The surface the binder covers is a stretch of helices and neighbouring loops, with a mix of charged, polar and nonpolar side chains. It belongs to a Mos1 transposase HTH domain-containing protein from Endopterygota.

Target sequence: MDKNVEQRHCLKFCVLSEISCAEARKMLQKAYGPATISKTRAYEWYKAFKDGREIVDDLHRSGLN

The binder is an antibody Fv, with VH and VL each numbered sequentially along the chain.

Starting design: VH: EVQLVQSGAEVKKPGASVKVSCKASGYTYTEYFTHWVRQAPGQGLEWIGGIRLLFGKIVYRRKFQGRVTMTADTSTSTVYMELSSLRSEDTAVYYCARGDTVRGIDVWGQGTLVTVSS VL: DVQVTQSPSSLSASVGDRVTITCRSSQSVDDDDDFYDISWYLHKPGKAPQLLIYEESNRFSGVPDRFSGSGSGTDFTLTISSLQPEDFATYYCMQQGVFTATFGQGTKVEIK

This is the structural model for those sequences.
């Protein structure tokens, strides 16, 4: 599994567990080090999941090739 | 080379609509937020709204809600902004711009002058 | 909507002067589930705006180190330590959330 997709699953889990994005980012940094998802992408995905998104893959990937 | 290229200047009458295009090249535009910002003569910069295609998210500033529509054509990497029920105070240079939500707006289109006159 | 107020609206300065522009926001930066960051822009007539500072204090690539940003909470400052001829322009702060943005009114820096 792509490390970025792994982290999105972790962010979704954090949303469902009522763990804040700030705390989720700390845990991701500890686990992934240099491969940690960026602050921007973390907050975007966290907010999307909190707003009801279920799908962790990119929306436009299905429209490519 | 990262680029945003906008459609040409428009002259419109009050009550009409205008649709400005913004073609992205040199980057994967669906990975960024595309902002629309305008500047009327003698005024400051004004955020209109933006589109984040990855999440299907479109946001309009409240002032423009109901008059603005933003769309995209992924086959041409082009984002559109349409502003309806034009008034003279909508005369401005309209910019599309790229940013991410943390690092601000780093790439700007060249601007599109929209003139609304009777 | 977030309100962003800059001061002063204009100022006159000479080359070599230290210039300070302030930006006050109705929303504090960073909360548990969202964030609000401040960025600063330089704008000259006939040109697109240019990013100077992002995330309150980080210089954008290629921006001279005479430009610095500081502040926290609701109060932020752009400082130009020694004004140069190319620095006469209008400056904007912008507060952004995950999917929102608000510009301040602008500060025009003019030659004395």
């Amino acid at each position: 599994m792509d490390k970025n997709v792994e982290q999105r699953h972790c962010l979704k889990f954090c949303v469902l567990s009522e763990i804040s994005c700030a705390e989720a980012r700390k845990m991701l940094q500890k686990a992934y080090g240099p491969a940690t998802i960026s602050k921007t992408r973390a907050y975007e995905w966290y907010k999307a999941f909190k707003d009801g998104r279920e799908i962790v893959d990119d929306l436009h990937r299905s429209g490519l090739n | 080379e990262v680029q945003l290229v906008q459609s040409g200047a428009e002259v419109k009458k009050p009550g009409a609509s205008v649709k400005v295009s913004c073609k992205a090249s040199g980057y994967t535009y669906t990975e960024y937020f595309t902002h629309w910002v305008r500047q009327a003569p003698g005024q400051g910069l004004e955020w209109i709204g933006g589109i984040r295609l990855l999440f299907g998210k479109i946001v309009y500033r409240r002032k423009f809600q109901g008059r603005v529509t933003m769309t995209a054509d992924t086959s041409t990497s082009t984002v559109y902004m349409e502003l309806s029920s034009l008034r003279s105070e909508d005369t401005a240079v309209y910019y599309c711009a790229r940013g991410d939500t943390v690092r601000g707006i780093d790439v700007w289109g060249q601007g599109t002058l929209v003139t609304v006159s009777s | 909507d977030v309100q962003v107020t800059q001061s002063p609206s204009s100022l006159s300065a000479s080359v070599g002067d230290r210039v300070t522009i302030t930006c006050r926001s109705s929303q504090s930066v960073d909360d548990d589930d969202d964030f609000y960051d401040i960025s600063w822009y330089l704008h000259k007539p006939g040109k697109a705006p240019q990013l100077l500072i992002y995330e309150e204090s980080n210089r954008f690539s290629g921006v001279p180190d005479r430009f610095s940003g500081s502040g926290s909470g609701t109060d932020f400052t752009l400082t130009i330590s020694s004004l140069q001829p190319e620095d006469f322009a209008t400056y904007y702060c912008m507060q952004q959330g995950v999917f929102t943005a608000t510009f301040g009114q602008g500060t025009k820096v003019e030659i004395k």

Every structure and outcome here reflects a computed prediction of the interface, and none comes from an experiment. Each trial alters the incumbent, the best design so far, and is ranked against it.

## Trial 1: VH 52 and VL 33

What happens with R to W at position 52 in CDR-H2 of VH, together with D to M at position 33 in CDR-L1 of VL?

The variant ranks lower, and the starting design stays. Both substitutions exchange a charge for a hydrophobic side chain. Neither design is placed reliably on the target, so contacts cannot explain the result, and the two effects cannot be separated.

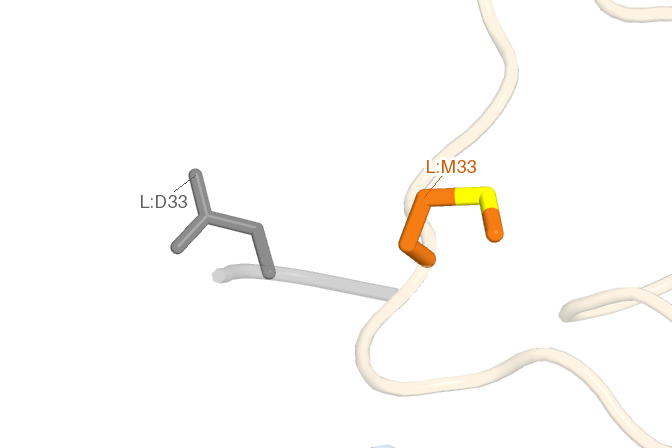
D to M at VL position 33, with the old binder overlaid on the new pose, the old side chain gray and the new one orange; target residues, otherwise blue, are too distant to appear. Here and below, any dashes link polar atoms that lie close in one sampled model; the text counts only contacts that most of the models share.

## Trial 2: VH 55 and VL 34

How does the design fare with F to A at position 55 in CDR-H2 of VH, plus D to S at position 34 in CDR-L1 of VL?

The modelled interface deteriorates, and the pair is dropped. An aromatic ring and a negative charge disappear together. With the docking uncertain before and after, either loss could be responsible.

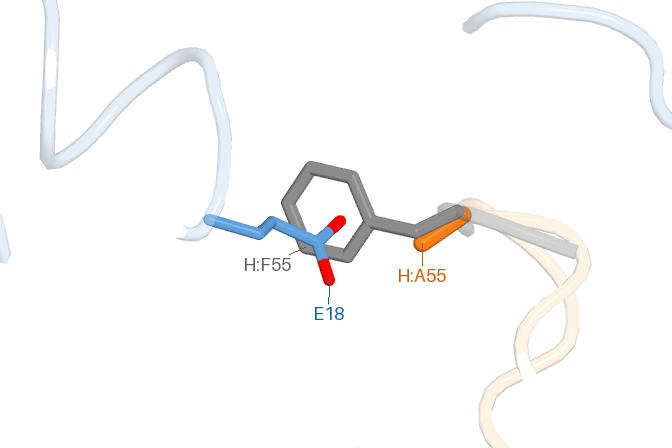
F to A at VH position 55 with target E18, the old binder overlaid on the new pose.

## Trial 3: VH 55

What does F to S at position 55 of VH do alone?

It ranks lower than the incumbent. This suggests that a small polar side chain is a poor replacement for the ring, although there is no dependable pose to show why.

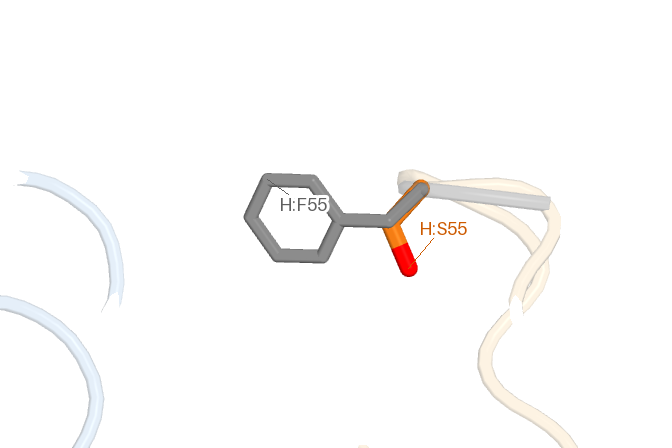
F to S at VH position 55, the old binder overlaid on the new pose, with no target residue near enough to draw.

## Trial 4: VH 100

What follows from D to S at position 100 of VH, in CDR-H3?

The design ranks lower, so the aspartate stays. Serine is still polar but carries no charge. Neither pose is certain enough to identify a partner for that charge.

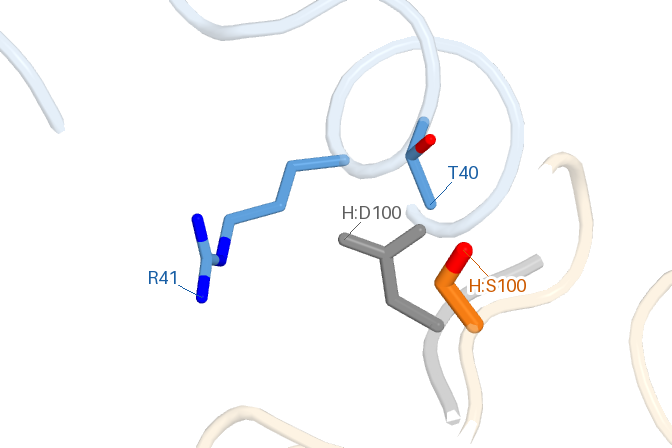
D to S at VH position 100, with target T40 and R41.

## Trial 5: VH 56

How does CDR-H2 respond to G to Y at position 56 of VH?

The ranking is essentially unchanged, and the incumbent stays. A bulky ring replaces a flexible glycine, yet the binder's placement remains unresolved.

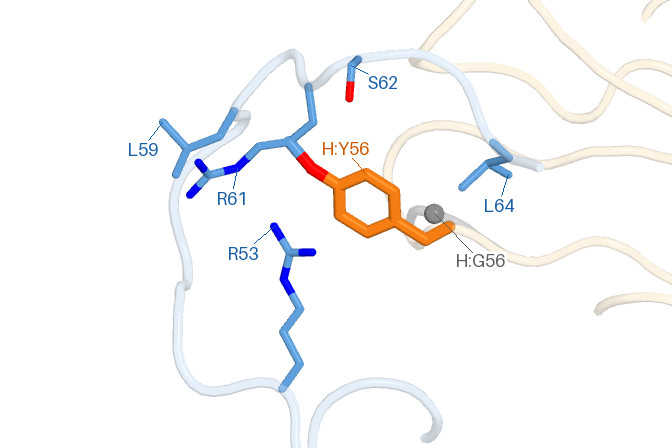
G to Y at VH position 56, with target R53, L59, R61, S62 and L64.

## Trial 6: VL 33

What is the effect of D to V at position 33 of VL?

The modelled interface deteriorates. Valine is branched and nonpolar, so this CDR-L1 position may prefer a charged or polar group, but no trustworthy contacts are available to confirm it.

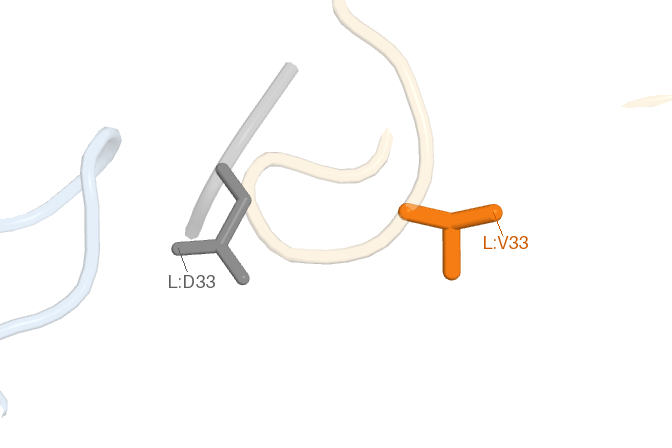
D to V at VL position 33, the old binder overlaid on the new pose, with no target residue in drawing range.

## Trial 7: VH 100

Where does D to Q at position 100 of VH leave the design?

It ranks lower. Two neutral polar replacements, one short and one long, now trail aspartate. That hints at a role for the charge, though the poses are again too uncertain to explain it.

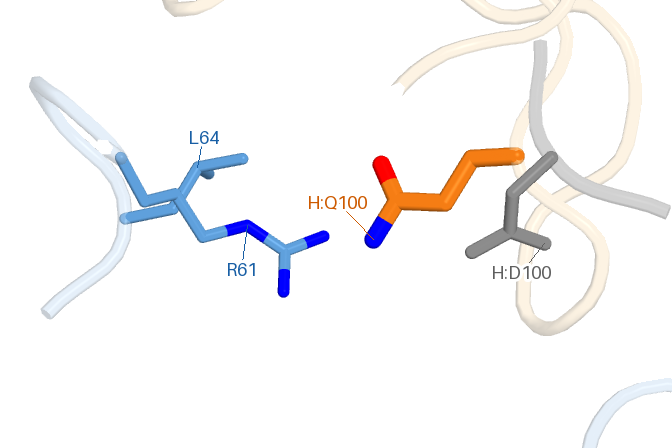
D to Q at VH position 100 with target R61 and L64, the old binder overlaid on the new pose.

## Trial 8: VH 54

What comes of L to E at position 54 of VH, in CDR-H2?

The modelled interface improves, and this variant becomes the incumbent. The leucine version has no reliable placement, whereas VH E54 forms a salt bridge with target R41 and a backbone hydrogen bond to target R53. It also lies near the like charge of target D58. Pairing with the arginine plausibly outweighs that repulsion and helps settle the pose.

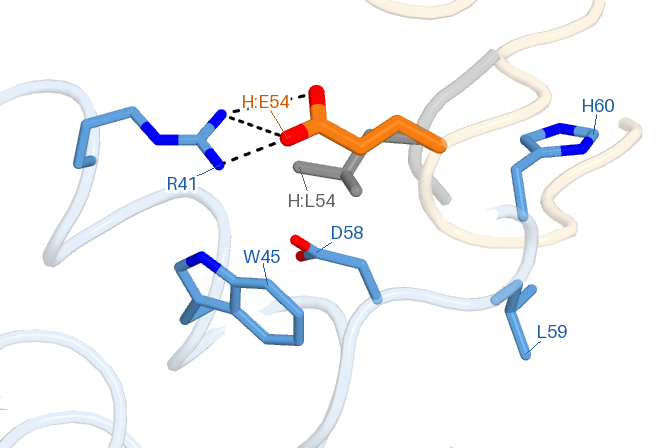
L to E at VH position 54, with target R41, W45, D58, L59 and H60.

## Trial 9: VL 35

Does F to Y at position 35 of VL, in CDR-L1, make a difference?

The variant ranks higher and is carried forward with VH E54. Phenylalanine rests against target K39 and Y43, and tyrosine keeps both while also reaching target T40. Its hydroxyl may suit this partly polar patch, although no hydrogen bond from it is evident.

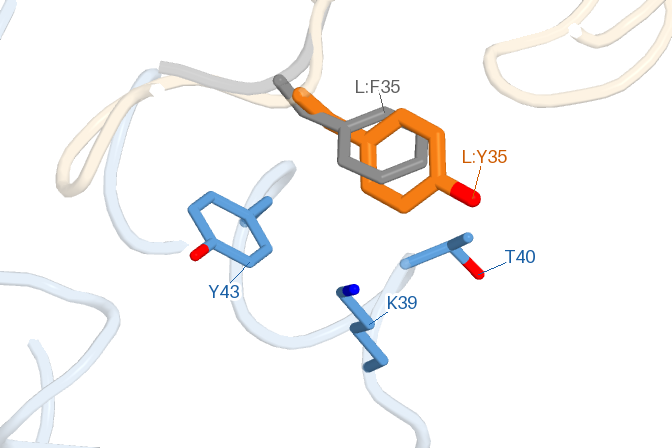
F to Y at VL position 35, with target K39, T40 and Y43.

## Trial 10: VH 102

What happens in CDR-H3 with V to Q at position 102 of VH?

The modelled interface deteriorates sharply, so valine stays. Both side chains touch target T40, and the differences lie elsewhere. VH T101 loses its hydrogen bond to target E44, VH F55 its backbone hydrogen bond to target R53, and VH K57 its packing against target D51. VH E54 is also back near target D58. The longer, polar glutamine may fit poorly enough to disturb both loops.

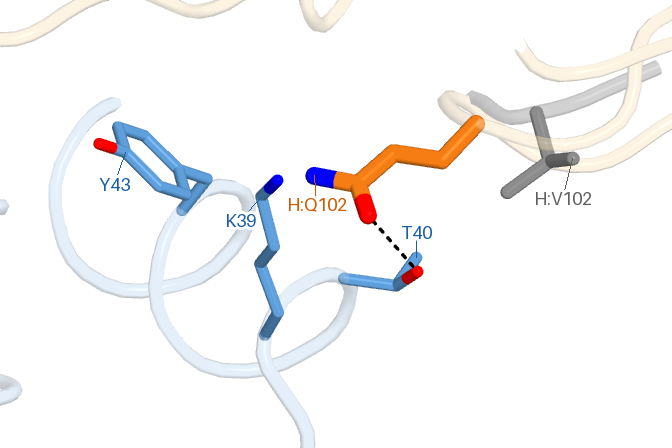
V to Q at VH position 102, with target K39, T40 and Y43.

## Trial 11: VH 55

How does F to L at position 55 of VH compare with the incumbent?

It ranks far lower. Phenylalanine lies across target E44, W45 and A48. Leucine keeps the first two and the backbone hydrogen bond to target R53, but misses A48. Packing is also lost between VH K57 and target D51, and between VL D32 and target A22. VH E54 gains a backbone hydrogen bond with target L59 but presses against the like-charged target D58.

Since serine also ranks lower here, the likely reading is that this helical surface needs the breadth of the ring.

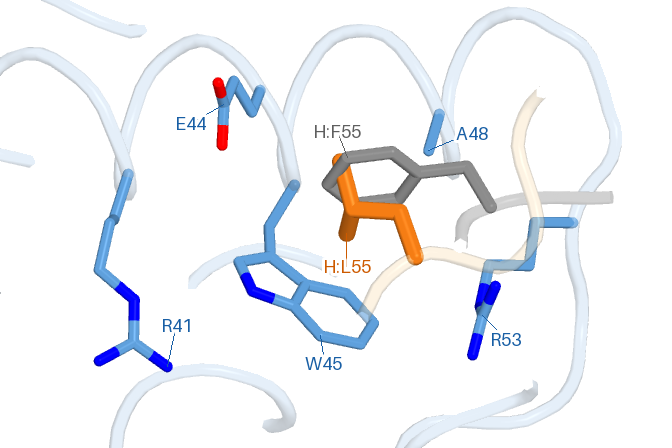
F to L at VH position 55, with target R41, E44, W45, A48 and R53.

## Trial 12: VH 57

What does K to Y at position 57 of VH, in CDR-H2, bring?

The modelled interface deteriorates, and lysine is retained. Lysine both touches target D51 and forms a salt bridge with it, while tyrosine offers D51 a hydrogen bond and leans on target A48. A neutral hydroxyl is probably a poor substitute for the charge pair.

Elsewhere, CDR-H3 gains packing against target K39 and T40, but VH E54 approaches target D58. The backbone hydrogen bond from VH F55 to target R53 goes, as do the packing of VL D32 against target A22 and of VL F99 against target A48.

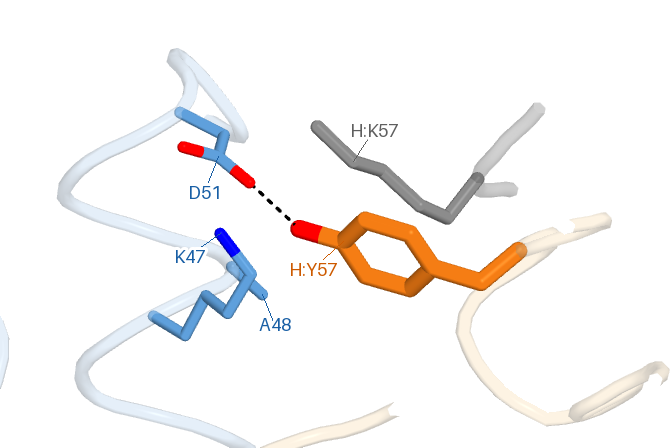
K to Y at VH position 57, with target K47, A48 and D51.

## Trial 13: VH 52

What is the result of R to S at position 52 of VH?

The two designs rank about level, so the incumbent remains. Arginine forms a salt bridge with target E44 but sits near the positive target R41. Serine makes no consistent contact, so an attraction and a repulsion vanish together and may roughly cancel.

The pose also shifts, with mixed effects. For example, VH F55 gains contact with target R41 while losing its backbone hydrogen bond to target R53, and VH T101 trades packing against target T40 for a backbone hydrogen bond to target S38.

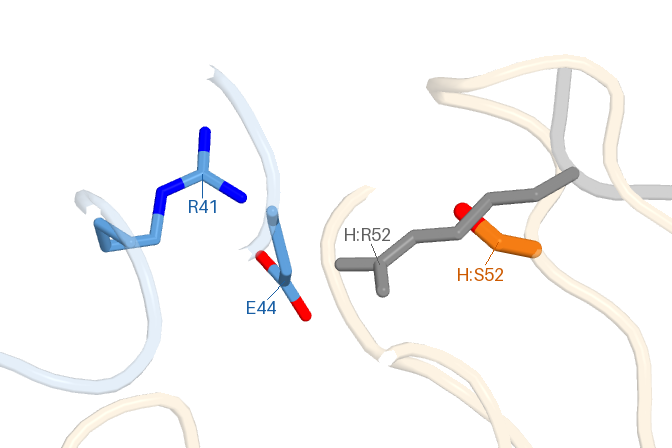
R to S at VH position 52, with target R41 and E44.

## Trial 14: VL 99

How does CDR-L3 take F to P at position 99 of VL?

The variant ranks far lower and is set aside. Phenylalanine sits against target K47 and A48, and with proline the binder can no longer be placed with confidence. Proline removes the aromatic surface and constrains the backbone, and either could account for the drop.

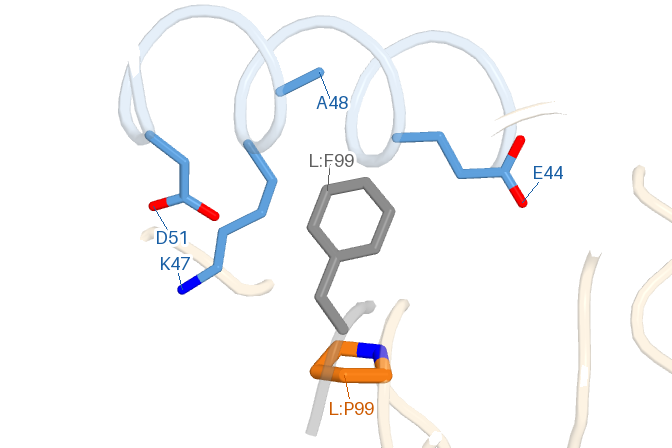
F to P at VL position 99, with target E44, K47, A48 and D51.

## Trial 15: VH 53 and VL 35

What happens when L to V at position 53 in CDR-H2 of VH accompanies Y to L at position 35 of VL?

The modelled interface improves, and both substitutions are kept. VH L53 only grazes target L59 and L64, whereas valine settles against L64. VH I51 and I58 also come into contact with target L64, and VH framework residue T71 meets target N65. VL L35 keeps target Y43 but gives up K39 and T40, so the tyrosine's wider reach is dispensable in this combination.

The smaller valine may let the target's terminal loop lie closer to VH, but neither substitution is tested alone, so the gain belongs to the pair.

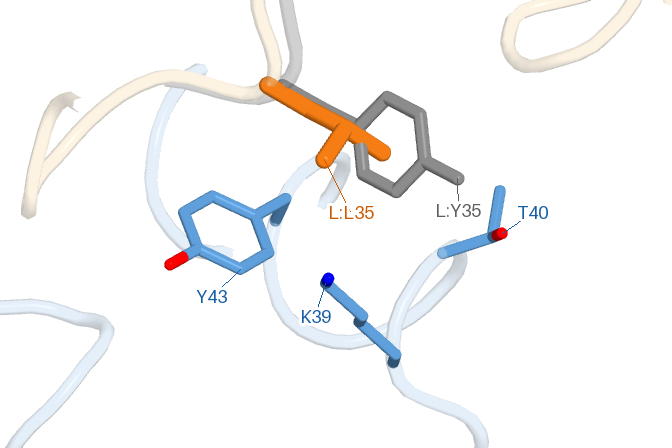
Y to L at VL position 35, with target K39, T40 and Y43.

## The resulting design

The design from trial 15 is the best overall. It carries L to V at position 53 and L to E at position 54 of VH, and F to L at position 35 of VL by way of tyrosine. It ranks far higher than the start, and its interface is predicted with moderate confidence.

Final design: VH: EVQLVQSGAEVKKPGASVKVSCKASGYTYTEYFTHWVRQAPGQGLEWIGGIRVEFGKIVYRRKFQGRVTMTADTSTSTVYMELSSLRSEDTAVYYCARGDTVRGIDVWGQGTLVTVSS VL: DVQVTQSPSSLSASVGDRVTITCRSSQSVDDDDDLYDISWYLHKPGKAPQLLIYEESNRFSGVPDRFSGSGSGTDFTLTISSLQPEDFATYYCMQQGVFTATFGQGTKVEIK

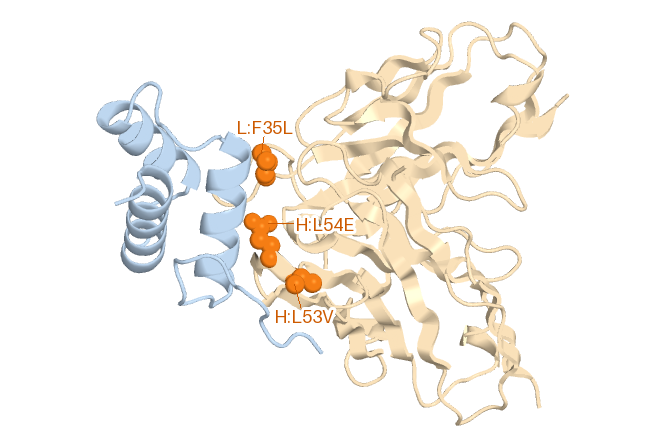
The whole final complex, with the target pale blue, the binder pale orange and the side chains that differ from the start as orange spheres.

## What this target wants

The predictions favor aromatic rings on the helical face around target A48, supplied by VH F55 and VL F99, and a compact nonpolar side chain at VH 102 against target T40. Around these they favor complementary charges: VH E54 with target R41, and VH K57 with target D51. In the final model, VL D33 and D34 also pair with target K50 and K47 respectively, though D34 is never tested alone.

Aliphatic packing extends the modelled interface, with VH I51, V53 and I58 around target L64 and VL L35 on target Y43. The support for VH V53 and VL L35 applies only to the two together. VH R52 appears replaceable by serine despite its salt bridge, while VH D100 is preferred over serine or glutamine for reasons the contacts do not reveal.

The predictions argue against shrinking VH F55, putting proline at VL 99, placing a longer polar side chain at VH 102, or giving up the charges at VH 54, VH 57 and VL 33.